# Designing a minibinder against a DUF7691 family protein

The target is a DUF7691 family protein from *Nocardia yamanashiensis*.

Target sequence: MSYAVMPYAVDVNRIRAAVDAGTSFPDGYAFKDFCAAEGAMLANEGWWGMRSAYFDVVDAALSELGAGFKVSHLVFSGAPVSVPVEDFPVIGYVGNDRVGEYADALAALDLGGVDAGVRESITQLREWFEDCRARGTGWVSFYH

Starting minibinder: REEFIKEQGFSPAQLIAFEAAVELFSSEESFAVGKEIAKIQDPEEGAAKFIEYVESSDAPPEVKAKLLAYAEDHQFQLLFILRMALKYLRQ

Computed backbone of the complex, before any changes:
Amino acid sequence: MSYAVMPYAVDVNRIRAAVDAGTSFPDGYAFKDFCAAEGAMLANEGWWGMRSAYFDVVDAALSELGAGFKVSHLVFSGAPVSVPVEDFPVIGYVGNDRVGEYADALAALDLGGVDAGVRESITQLREWFEDCRARGTGWVSFYH
Amino acid sequence: REEFIKEQGFSPAQLIAFEAAVELFSSEESFAVGKEIAKIQDPEEGAAKFIEYVESSDAPPEVKAKLLAYAEDHQFQLLFILRMALKYLRQ
Repeated sequence: MSYAVMPYAVDVNRIRAAVDAGTSFPDGYAFKDFCAAEGAMLANEGWWGMRSAYFDVVDAALSELGAGFKVSHLVFSGAPVSVPVEDFPVIGYVGNDRVGEYADALAALDLGGVDAGVRESITQLREWFEDCRARGTGWVSFYH
Repeated sequence: REEFIKEQGFSPAQLIAFEAAVELFSSEESFAVGKEIAKIQDPEEGAAKFIEYVESSDAPPEVKAKLLAYAEDHQFQLLFILRMALKYLRQ
């Protein structure tokens, strides 16, 4: 009965190449399985056991810090390829070429005044995008 | 309805939008339109189609106002709210 953001470091160009070569995804969970097989799941302790309202909480904190983006715009941004849409999983992605922009934006934040739980979640966002940048991959997440 | 809302853990803003969407899409005809909009994969395109439908619909003005106000601040979540409303109504 708990929801989580389940993030993957995965090469989005490889996802697109697979679709170009004939791979199709009957639903979002099939696409998630592909991301798990082709990439690496990232740690998500700061995004486990939360509900949809939490995205607004983190977004408010990011706005106060002057981050210039919303986590909800990442998580709800859709898949990089055609995947039949349903209620869950909610799919979001950041392409290989853009993960560094978010890593830089997150690294610039001063989290000293942020509530401890929200700080943990934002710290984990920072770690996700830095890990993806270091791997040369994109970032794909599933909220379910 | 109370169990569904509790399970999803909606914020106050999400709850207002969800209840308005449930009202808007509660007829057979509107539900069918909602299902077609909910298939749109691009969140910006889907939000635009949802807003277009809301503005053209016969829904009470207060229902429209709630949805349009939510859309201003939560464009990327708008299709999520639609899909939750449809999931609830499908039960």

The structures described here, and every rise, fall or tie in ranking, are computational estimates, not laboratory measurements.

## 1. K87R

K87 sits on the binder's helix 6, where it packed against the target's D87 and formed a salt bridge with it. The mutation kept the positive charge but changed the side chain that carries it.

The mutant was expected to be a stronger binder than the starting design, and R87 was carried forward. R87 kept the salt bridge and also packed against the target's F88, while the binder's R90 gained contact with the target's E86. A likely reason is that arginine's larger charged group can pair with the acid and still cover part of the neighboring aromatic ring.

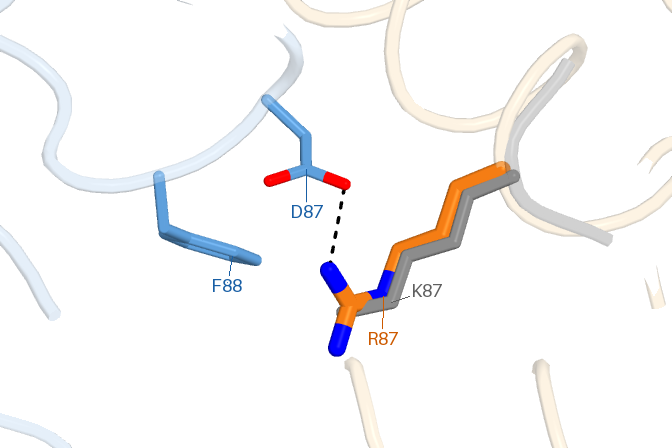
Close-up of K87R, with the old side chain in gray, the new one in orange, and the target's D87 and F88 in blue. These views use one predicted model apiece and draw its polar contacts as dashes; the text counts only contacts that most of the models share.

## 2. Q8D

Q8 lies on helix 1 of the binder. In the running best it hydrogen-bonded to the target's Y3, made a backbone hydrogen bond to S52, and packed against F88. The mutation replaced a neutral side chain with a shorter, acidic one.

Predicted affinity decreased by a large margin, so Q8 stayed. D8 lost all three contacts and kept only a marginal touch on the target's R51. R90 also lost its contact with E86. Aspartate is probably too small and too polar to replace glutamine's packing on F88.

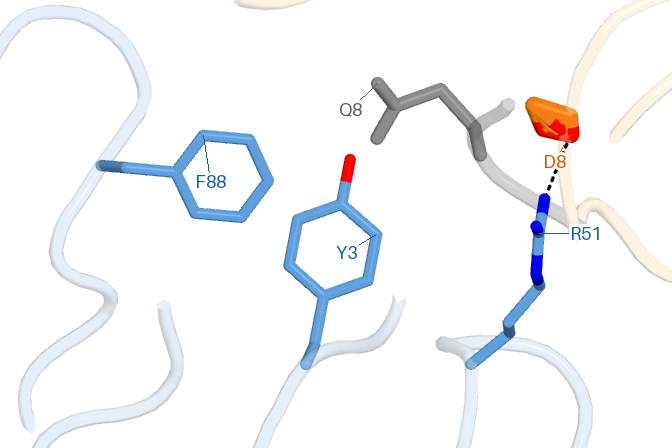
Close-up of Q8D, with the target's Y3, R51 and F88 drawn.

## 3. K6E and F80N

This mutant carried two mutations. K6, on helix 1, made only slight contact with the target's R51. F80, on helix 6, packed among S52, F76, F88 and V90 of the target. K6E reversed a charge, and F80N put a small polar side chain in place of an aromatic one.

The pair was predicted to be severely damaging and was not kept. The model could not place either new residue reliably, so there are no new contacts to interpret. Losing the aromatic ring from a largely hydrophobic site is a plausible cause, but the two mutations were not tested separately here.

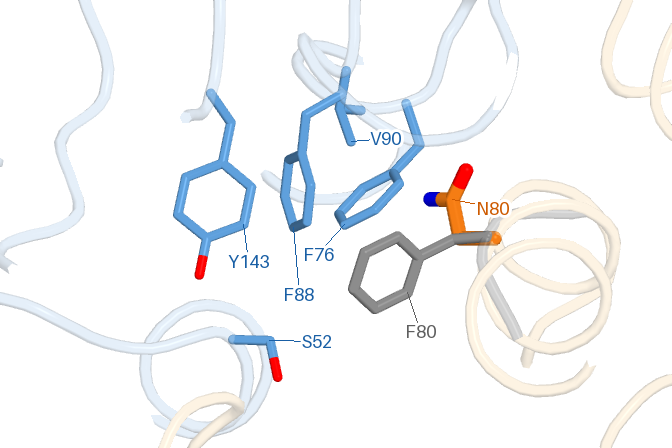
Close-up of F80N laid onto the earlier design's pose, with the target's S52, F76, F88, V90 and Y143 drawn.

## 4. Q8I

This mutation returned to Q8, which still had its hydrogen bond to the target's Y3, its backbone hydrogen bond to S52, and its packing on F88. Isoleucine cannot make the side-chain hydrogen bond, but it offers a branched hydrophobic surface.

The mutant ranked higher than the running best, and I8 was carried forward. I8 gave up the bond to Y3, held S52 through a backbone-to-backbone hydrogen bond, and still packed on F88. The binder's S11 also gained packing on the target's D56. Hydrophobic contact with F88 may be worth more here than the polar link to Y3, which would also fit the poor prediction for D8.

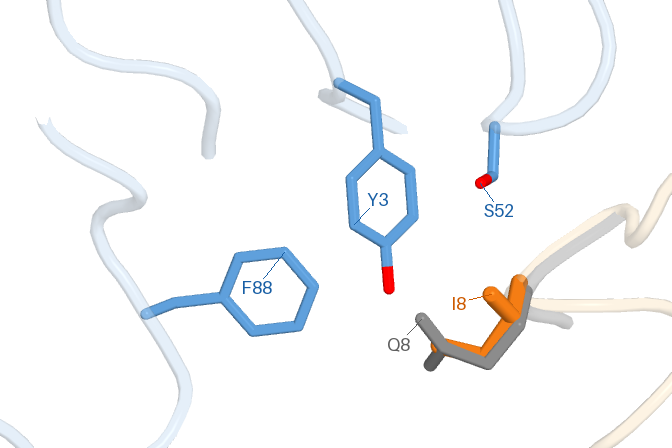
Close-up of Q8I, with the target's Y3, S52 and F88 drawn.

## 5. F10R and R87K

F10 is in the loop after helix 1 and only grazed the target's A53. R87 packed on D87 and F88 and held its salt bridge with D87. This mutant placed a charged arginine at position 10 and restored the original lysine at position 87.

It was expected to be a much weaker binder, and both mutations were dropped. Neither new side chain had a dependable modelled position. Lysine at 87 had been workable in the starting design, so F10R is the likelier source of the damage, though this mutant cannot prove it.

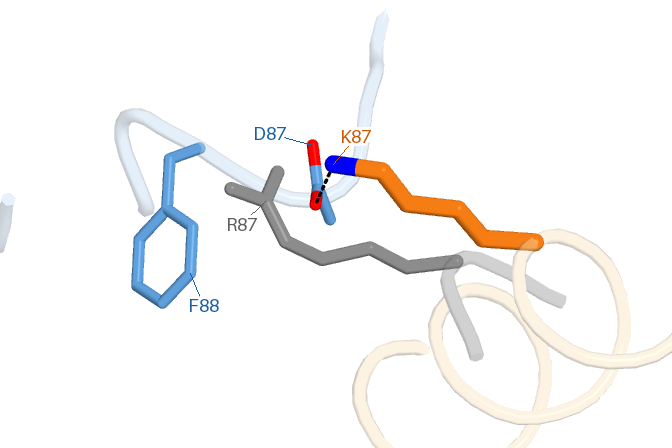
Close-up of R87K, with the target's D87 and F88 drawn.

## 6. S11M

S11, in the same loop, packed on the target's A53 and D56 and hydrogen-bonded to D56. Methionine is longer, hydrophobic, and unable to make that side-chain hydrogen bond.

The mutation was predicted to be highly damaging, and S11 was retained. No trustworthy placement emerged for M11, so its contacts are unknown. The likely problem is a bulky, nonpolar side chain where a small polar one had been meeting an acid.

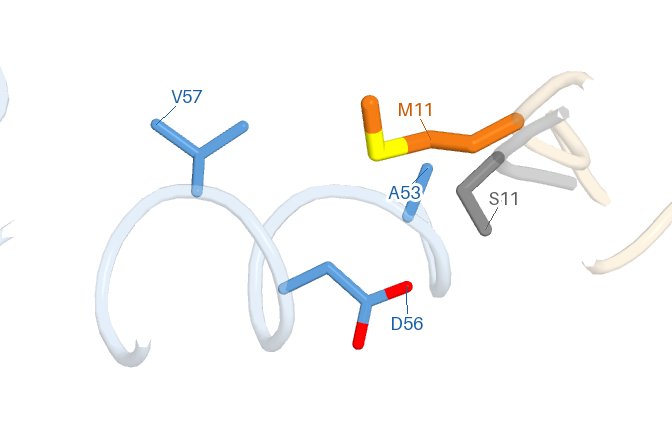
Close-up of S11M, with the target's A53, D56 and V57 drawn.

## 7. R87Q

R87 was still packing on the target's D87 and F88, with a salt bridge to D87. Glutamine is polar but carries no charge.

By the score, this mutant was far inferior to the running best, and R87 stayed. Q87 packed only on D87. The changes spread to neighboring residues: the binder's R83 lost its packing on D87, and R90 lost its salt bridge with the same acid. The result suggests that a positive charge at position 87 matters, whether lysine or arginine supplies it.

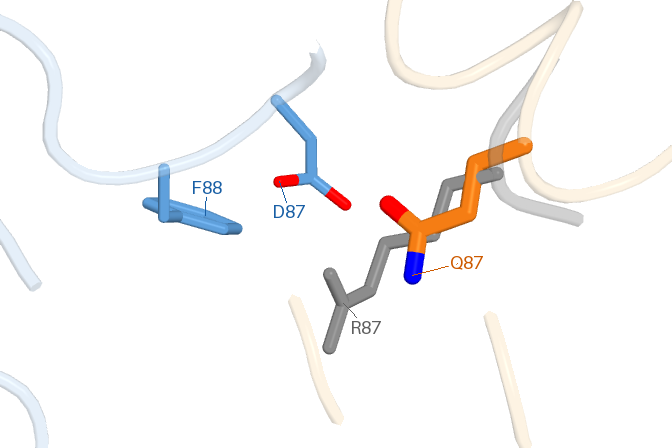
Close-up of R87Q, with the target's D87 and F88 drawn.

## 8. G9D and D73N

G9, in the loop after helix 1, made a backbone-to-backbone hydrogen bond with the target's A53. D73, on helix 5, used its backbone to hydrogen-bond to K70. The two mutations gave position 9 an acidic side chain and removed the charge at position 73.

Predicted affinity fell steeply, and neither mutation was kept. D9 packed on the target's R51 and formed a salt bridge with it, but the bond to A53 was gone. N73 made only faint contact with K70. Hydrogen bonds from E7 to Y3, I8 to S52, and S11 to D56 also disappeared. One new charge pair probably could not repay so many lost contacts, though the shares of the two mutations remain unresolved.

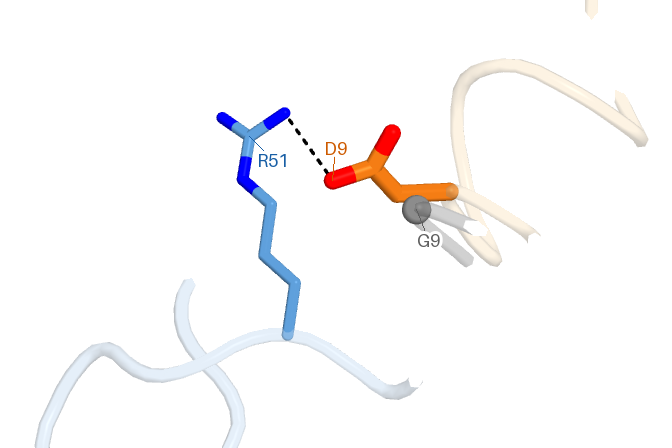
Close-up of G9D, with the target's R51 drawn.

## 9. F80T

F80 was packing on the target's S52, F76, F88 and V90. Threonine is much smaller and has no aromatic ring.

Tested alone, the mutation was predicted to be severely damaging, so F80 remained. T80 had no reliable modelled contacts. Like the mutant containing F80N, this one suggests that the site needs a large hydrophobic side chain, and here no second mutation clouds the reading.

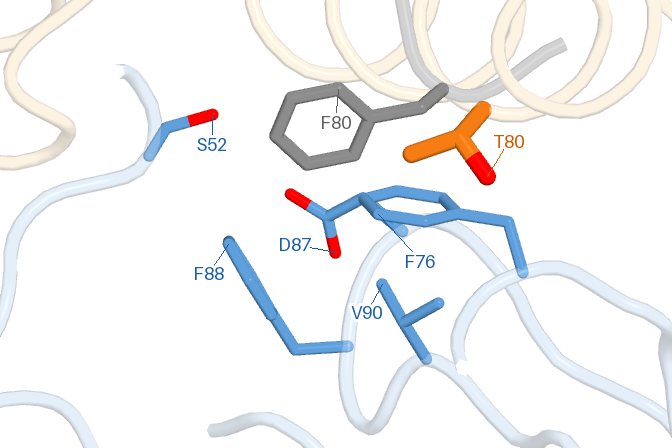
Close-up of F80T, with the target's S52, F76, D87, F88 and V90 drawn.

## 10. A65E and F76Y

A65, on helix 5, had no steady contact with the target. The binder's F76, on helix 6, packed on the target's H73, F76 and S77. The mutations added an acidic side chain at position 65 and a hydroxyl group to the ring at position 76.

Together they were predicted to be advantageous, and both were carried forward. E65 still made no steady contact, and Y76 packed on the same three residues as before. The listed contacts therefore do not explain the gain, nor do they show which mutation produced it. They do show that tyrosine can preserve this aromatic packing.

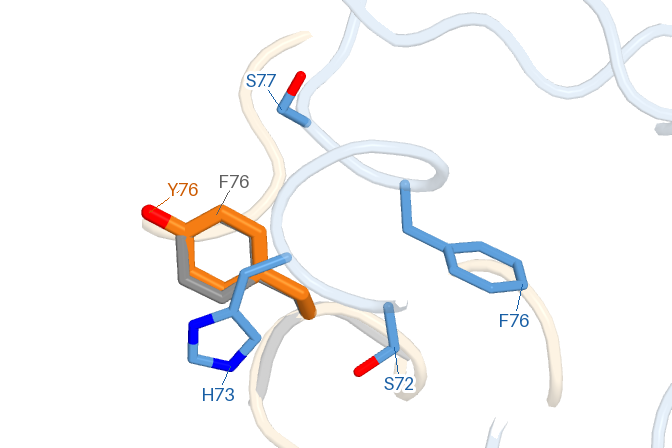
Close-up of F76Y, with the target's S72, H73, F76 and S77 drawn.

## 11. Q77R

Q77, on helix 6, hydrogen-bonded to the target's D56 and packed on S72 and F76. Arginine is larger and brings a positive charge toward that acid.

The mutant ranked lower than the running best, and Q77 was kept. R77 did form a salt bridge with D56 and retained the packing on S72 and F76. However, the binder's Q14 and F80 both lost contact with S52. The bigger side chain may have disturbed its neighbors enough to outweigh the new charge pair.

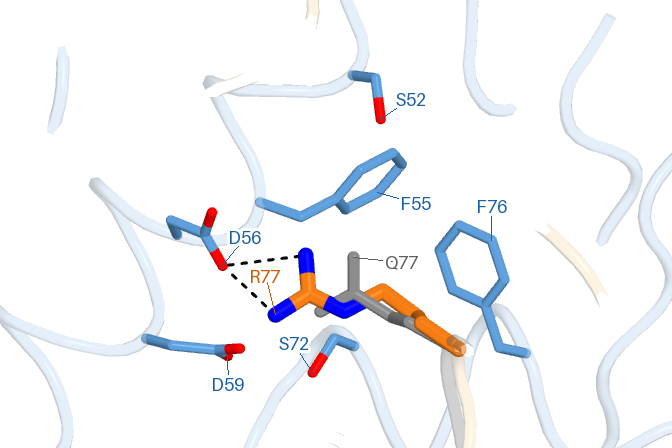
Close-up of Q77R, with the target's S52, F55, D56, D59, S72 and F76 drawn.

## 12. L15A

L15 is on helix 2 and had no steady contact with the target. Alanine removes most of its hydrophobic side chain.

This mutant was expected to be a weaker binder, so L15 stayed. A15 made no steady contact either, but E7 lost its hydrogen bond to Y3 and F80 lost its packing on S52. The effect therefore appears indirect, perhaps because the smaller side chain supports the binder less well.

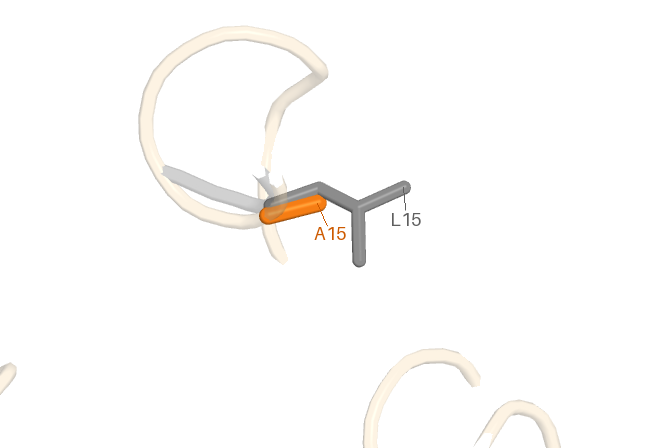
Close-up of L15A, with no target residue close enough to be drawn.

## 13. Q14Y

Q14, also on helix 2, hydrogen-bonded to the target's S52 and packed against it. Tyrosine is bulkier and aromatic.

The mutation was predicted to be very damaging, and Q14 was retained. Y14 could not be positioned with confidence, leaving no contacts to compare. Its added bulk may not fit where glutamine had met a small serine.

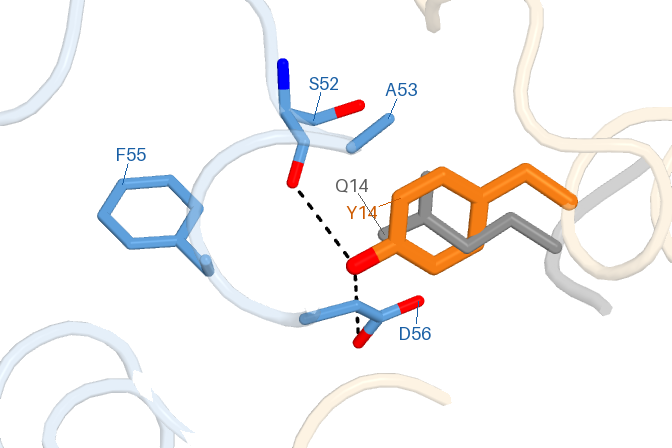
Close-up of Q14Y, with the target's S52, A53, F55 and D56 drawn.

## 14. A69K

A69, on helix 5, had no steady contact with the target. Lysine adds length and a positive charge.

The mutation was predicted to be tolerated, ranking about level with the running best, but it was not carried forward. K69 made no steady contact either, which is consistent with a position that has little direct influence on the interface.

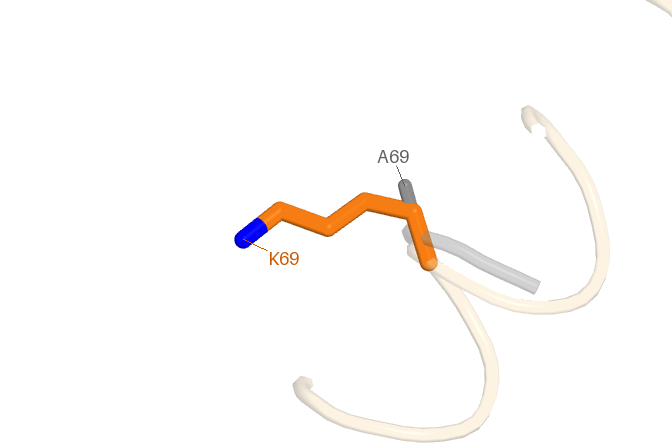
Close-up of A69K, with no target residue close enough to be drawn.

## 15. S26G and Q77R

S26, on helix 2, had no steady target contact, while Q77 held D56 and packed on S72 and F76. This mutant combined glycine at position 26 with the arginine already examined at position 77.

It was inferior to the running best by the score, and both mutations were dropped. R77 again paired with D56, and Q14 and F80 again lost S52. P43 gained packing on the target's G78, but R83 lost V85. Since Q77R alone had also ranked lower, S26G offered no evident rescue.

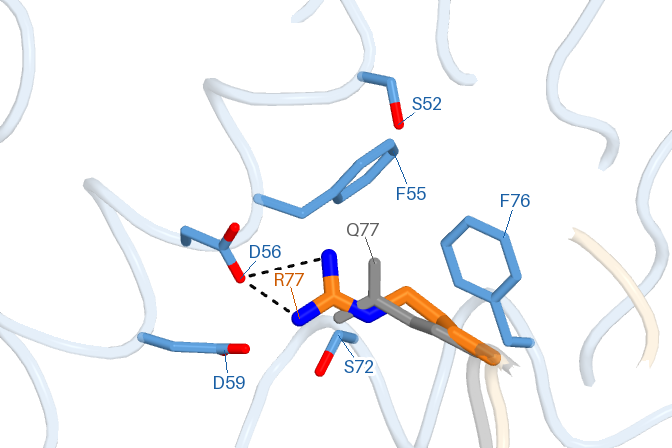
Close-up of Q77R in the mutant that also carries S26G, with the target's S52, F55, D56, D59, S72 and F76 drawn.

## 16. Q77R and L78A

Q77 had the same contacts with D56, S72 and F76. Its helix 6 neighbor L78 had no steady contact with the target. Here arginine at 77 was joined by a much smaller side chain at 78.

The pair was expected to bind far more weakly, and the running best was unchanged. R77 made its usual salt bridge and packing contacts, while A78 touched nothing steadily. Q14 and F80 lost S52, and D73 lost its backbone hydrogen bond to K70. Q77R alone had a milder predicted penalty, so L78A probably added harm, perhaps by removing hydrophobic support within the binder.

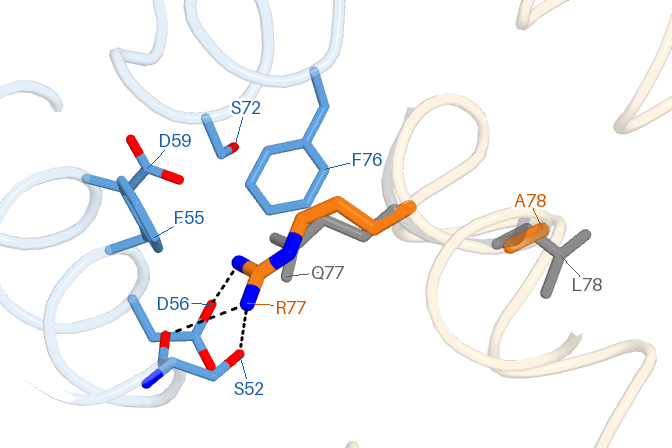
Close-up of Q77R and L78A, with the target's S52, F55, D56, D59, S72 and F76 drawn.

## 17. Y76T and R83E

Y76 packed on the target's H73, F76 and S77. R83, farther along helix 6, packed on V85, E86 and D87. The mutations removed an aromatic ring at 76 and reversed the charge at 83.

Predicted affinity decreased greatly, and both original residues stayed. Neither replacement had a dependable placement. Glutamate at 83 would bring negative charge toward two target acids, a plausible source of repulsion, but the loss of the ring at 76 could also have contributed.

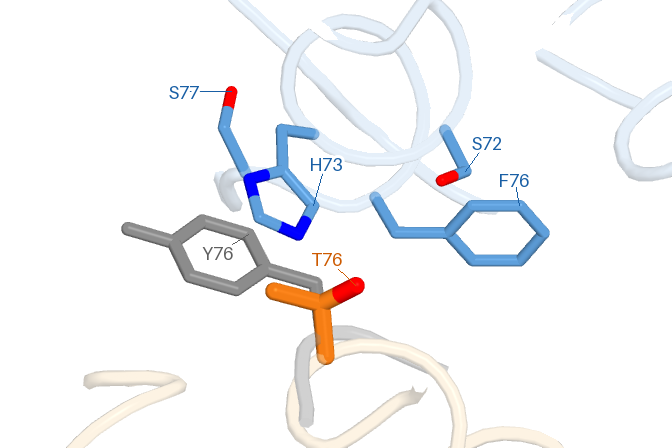
Close-up of Y76T laid onto the earlier design's pose, with the target's S72, H73, F76 and S77 drawn.

## 18. F10W

F10 still made only marginal contact with the target's A53. Tryptophan keeps the aromatic character but is larger.

Even so, the mutant ranked much lower than the running best, and F10 was kept. W10 lightly touched S52 and A53. Elsewhere, E7 lost its hydrogen bond to Y3, I8 its packing on F88, and Q77 its packing on S72. The direct contacts at position 10 do not explain so large a drop; the extra size may have disturbed the surrounding interface.

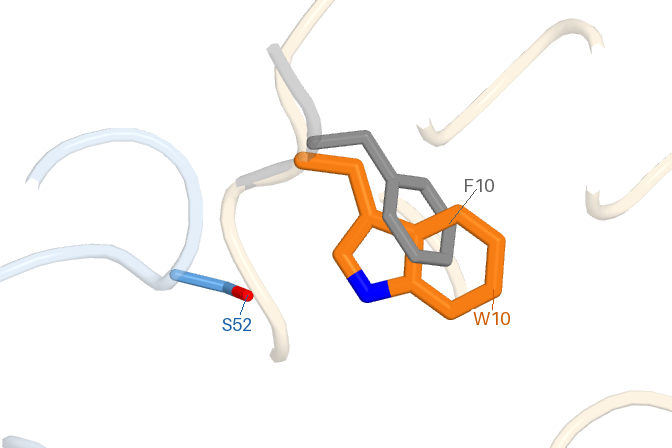
Close-up of F10W, with the target's S52 drawn.

## 19. F10V and R83V

F10 barely reached A53, while R83 packed on the target's V85, E86 and D87. Valine made position 10 smaller and removed the positive charge at position 83.

The combination was predicted to be severely damaging, and neither mutation was kept. The model gave no reliable pose for either valine. Loss of positive charge beside E86 and D87 may have contributed, but so may the change at position 10, and this mutant does not separate them.

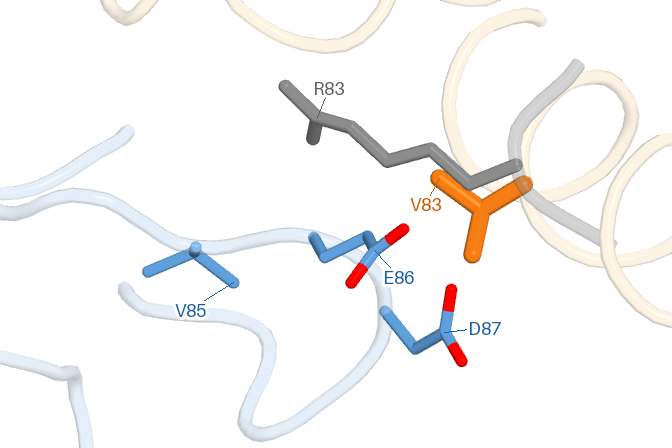
Close-up of R83V, with the target's V85, E86 and D87 drawn.

## The overall best design

The best design was the one reached with A65E and F76Y, which also carried K87R and Q8I. It was predicted to be a far stronger binder than the starting design.

Final binder sequence: REEFIKEIGFSPAQLIAFEAAVELFSSEESFAVGKEIAKIQDPEEGAAKFIEYVESSDAPPEVKEKLLAYAEDHQYQLLFILRMALRYLRQ

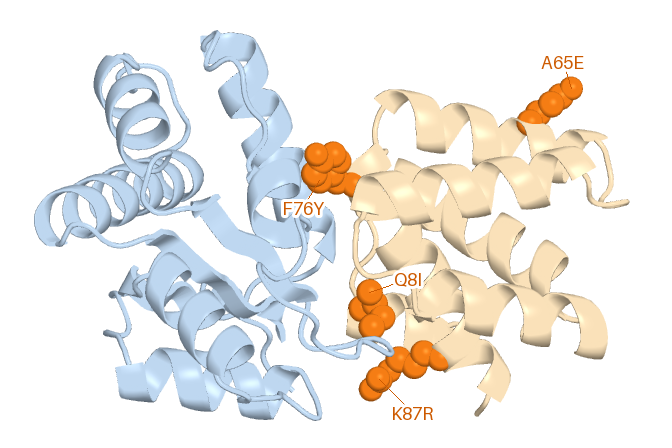
The whole final complex, with the target in pale blue, the binder in pale orange, and the side chains that differ from the start shown as orange spheres.

## What this target wants from a binder

The predictions favor a hydrophobic center on helix 6. Position 80 should keep phenylalanine, which packs on the target's S52, F76, F88 and V90; the small replacements tried there fared badly. Position 76 suits an aromatic residue against H73, F76 and S77. Tyrosine is compatible with the best result, though its own benefit was never isolated.

Beside this center, the target's E86 and D87 favor positive charge. Position 87 should be arginine, with lysine a workable but lower-ranked choice in the starting design; neutral glutamine is best avoided. Arginine also looks sensible at 83, but both replacements there were tested alongside other mutations.

On helix 1, position 8 favors isoleucine against F88, and aspartate should be avoided. In the following loop, small residues suit positions 9 and 11, near A53 and D56, although the evidence at 9 is shared with D73N. Position 10 should stay phenylalanine: tryptophan failed alone in the predictions, and arginine and valine failed in combinations.

Glutamine is favored at 14, where it meets S52, and at 77, where it meets D56. Adding a salt bridge at 77 did not improve the prediction, a reminder to judge a new contact together with those it displaces. Finally, residues without direct contacts still deserve care: L15 should be kept, L78 probably should be too, and position 69 appears more permissive.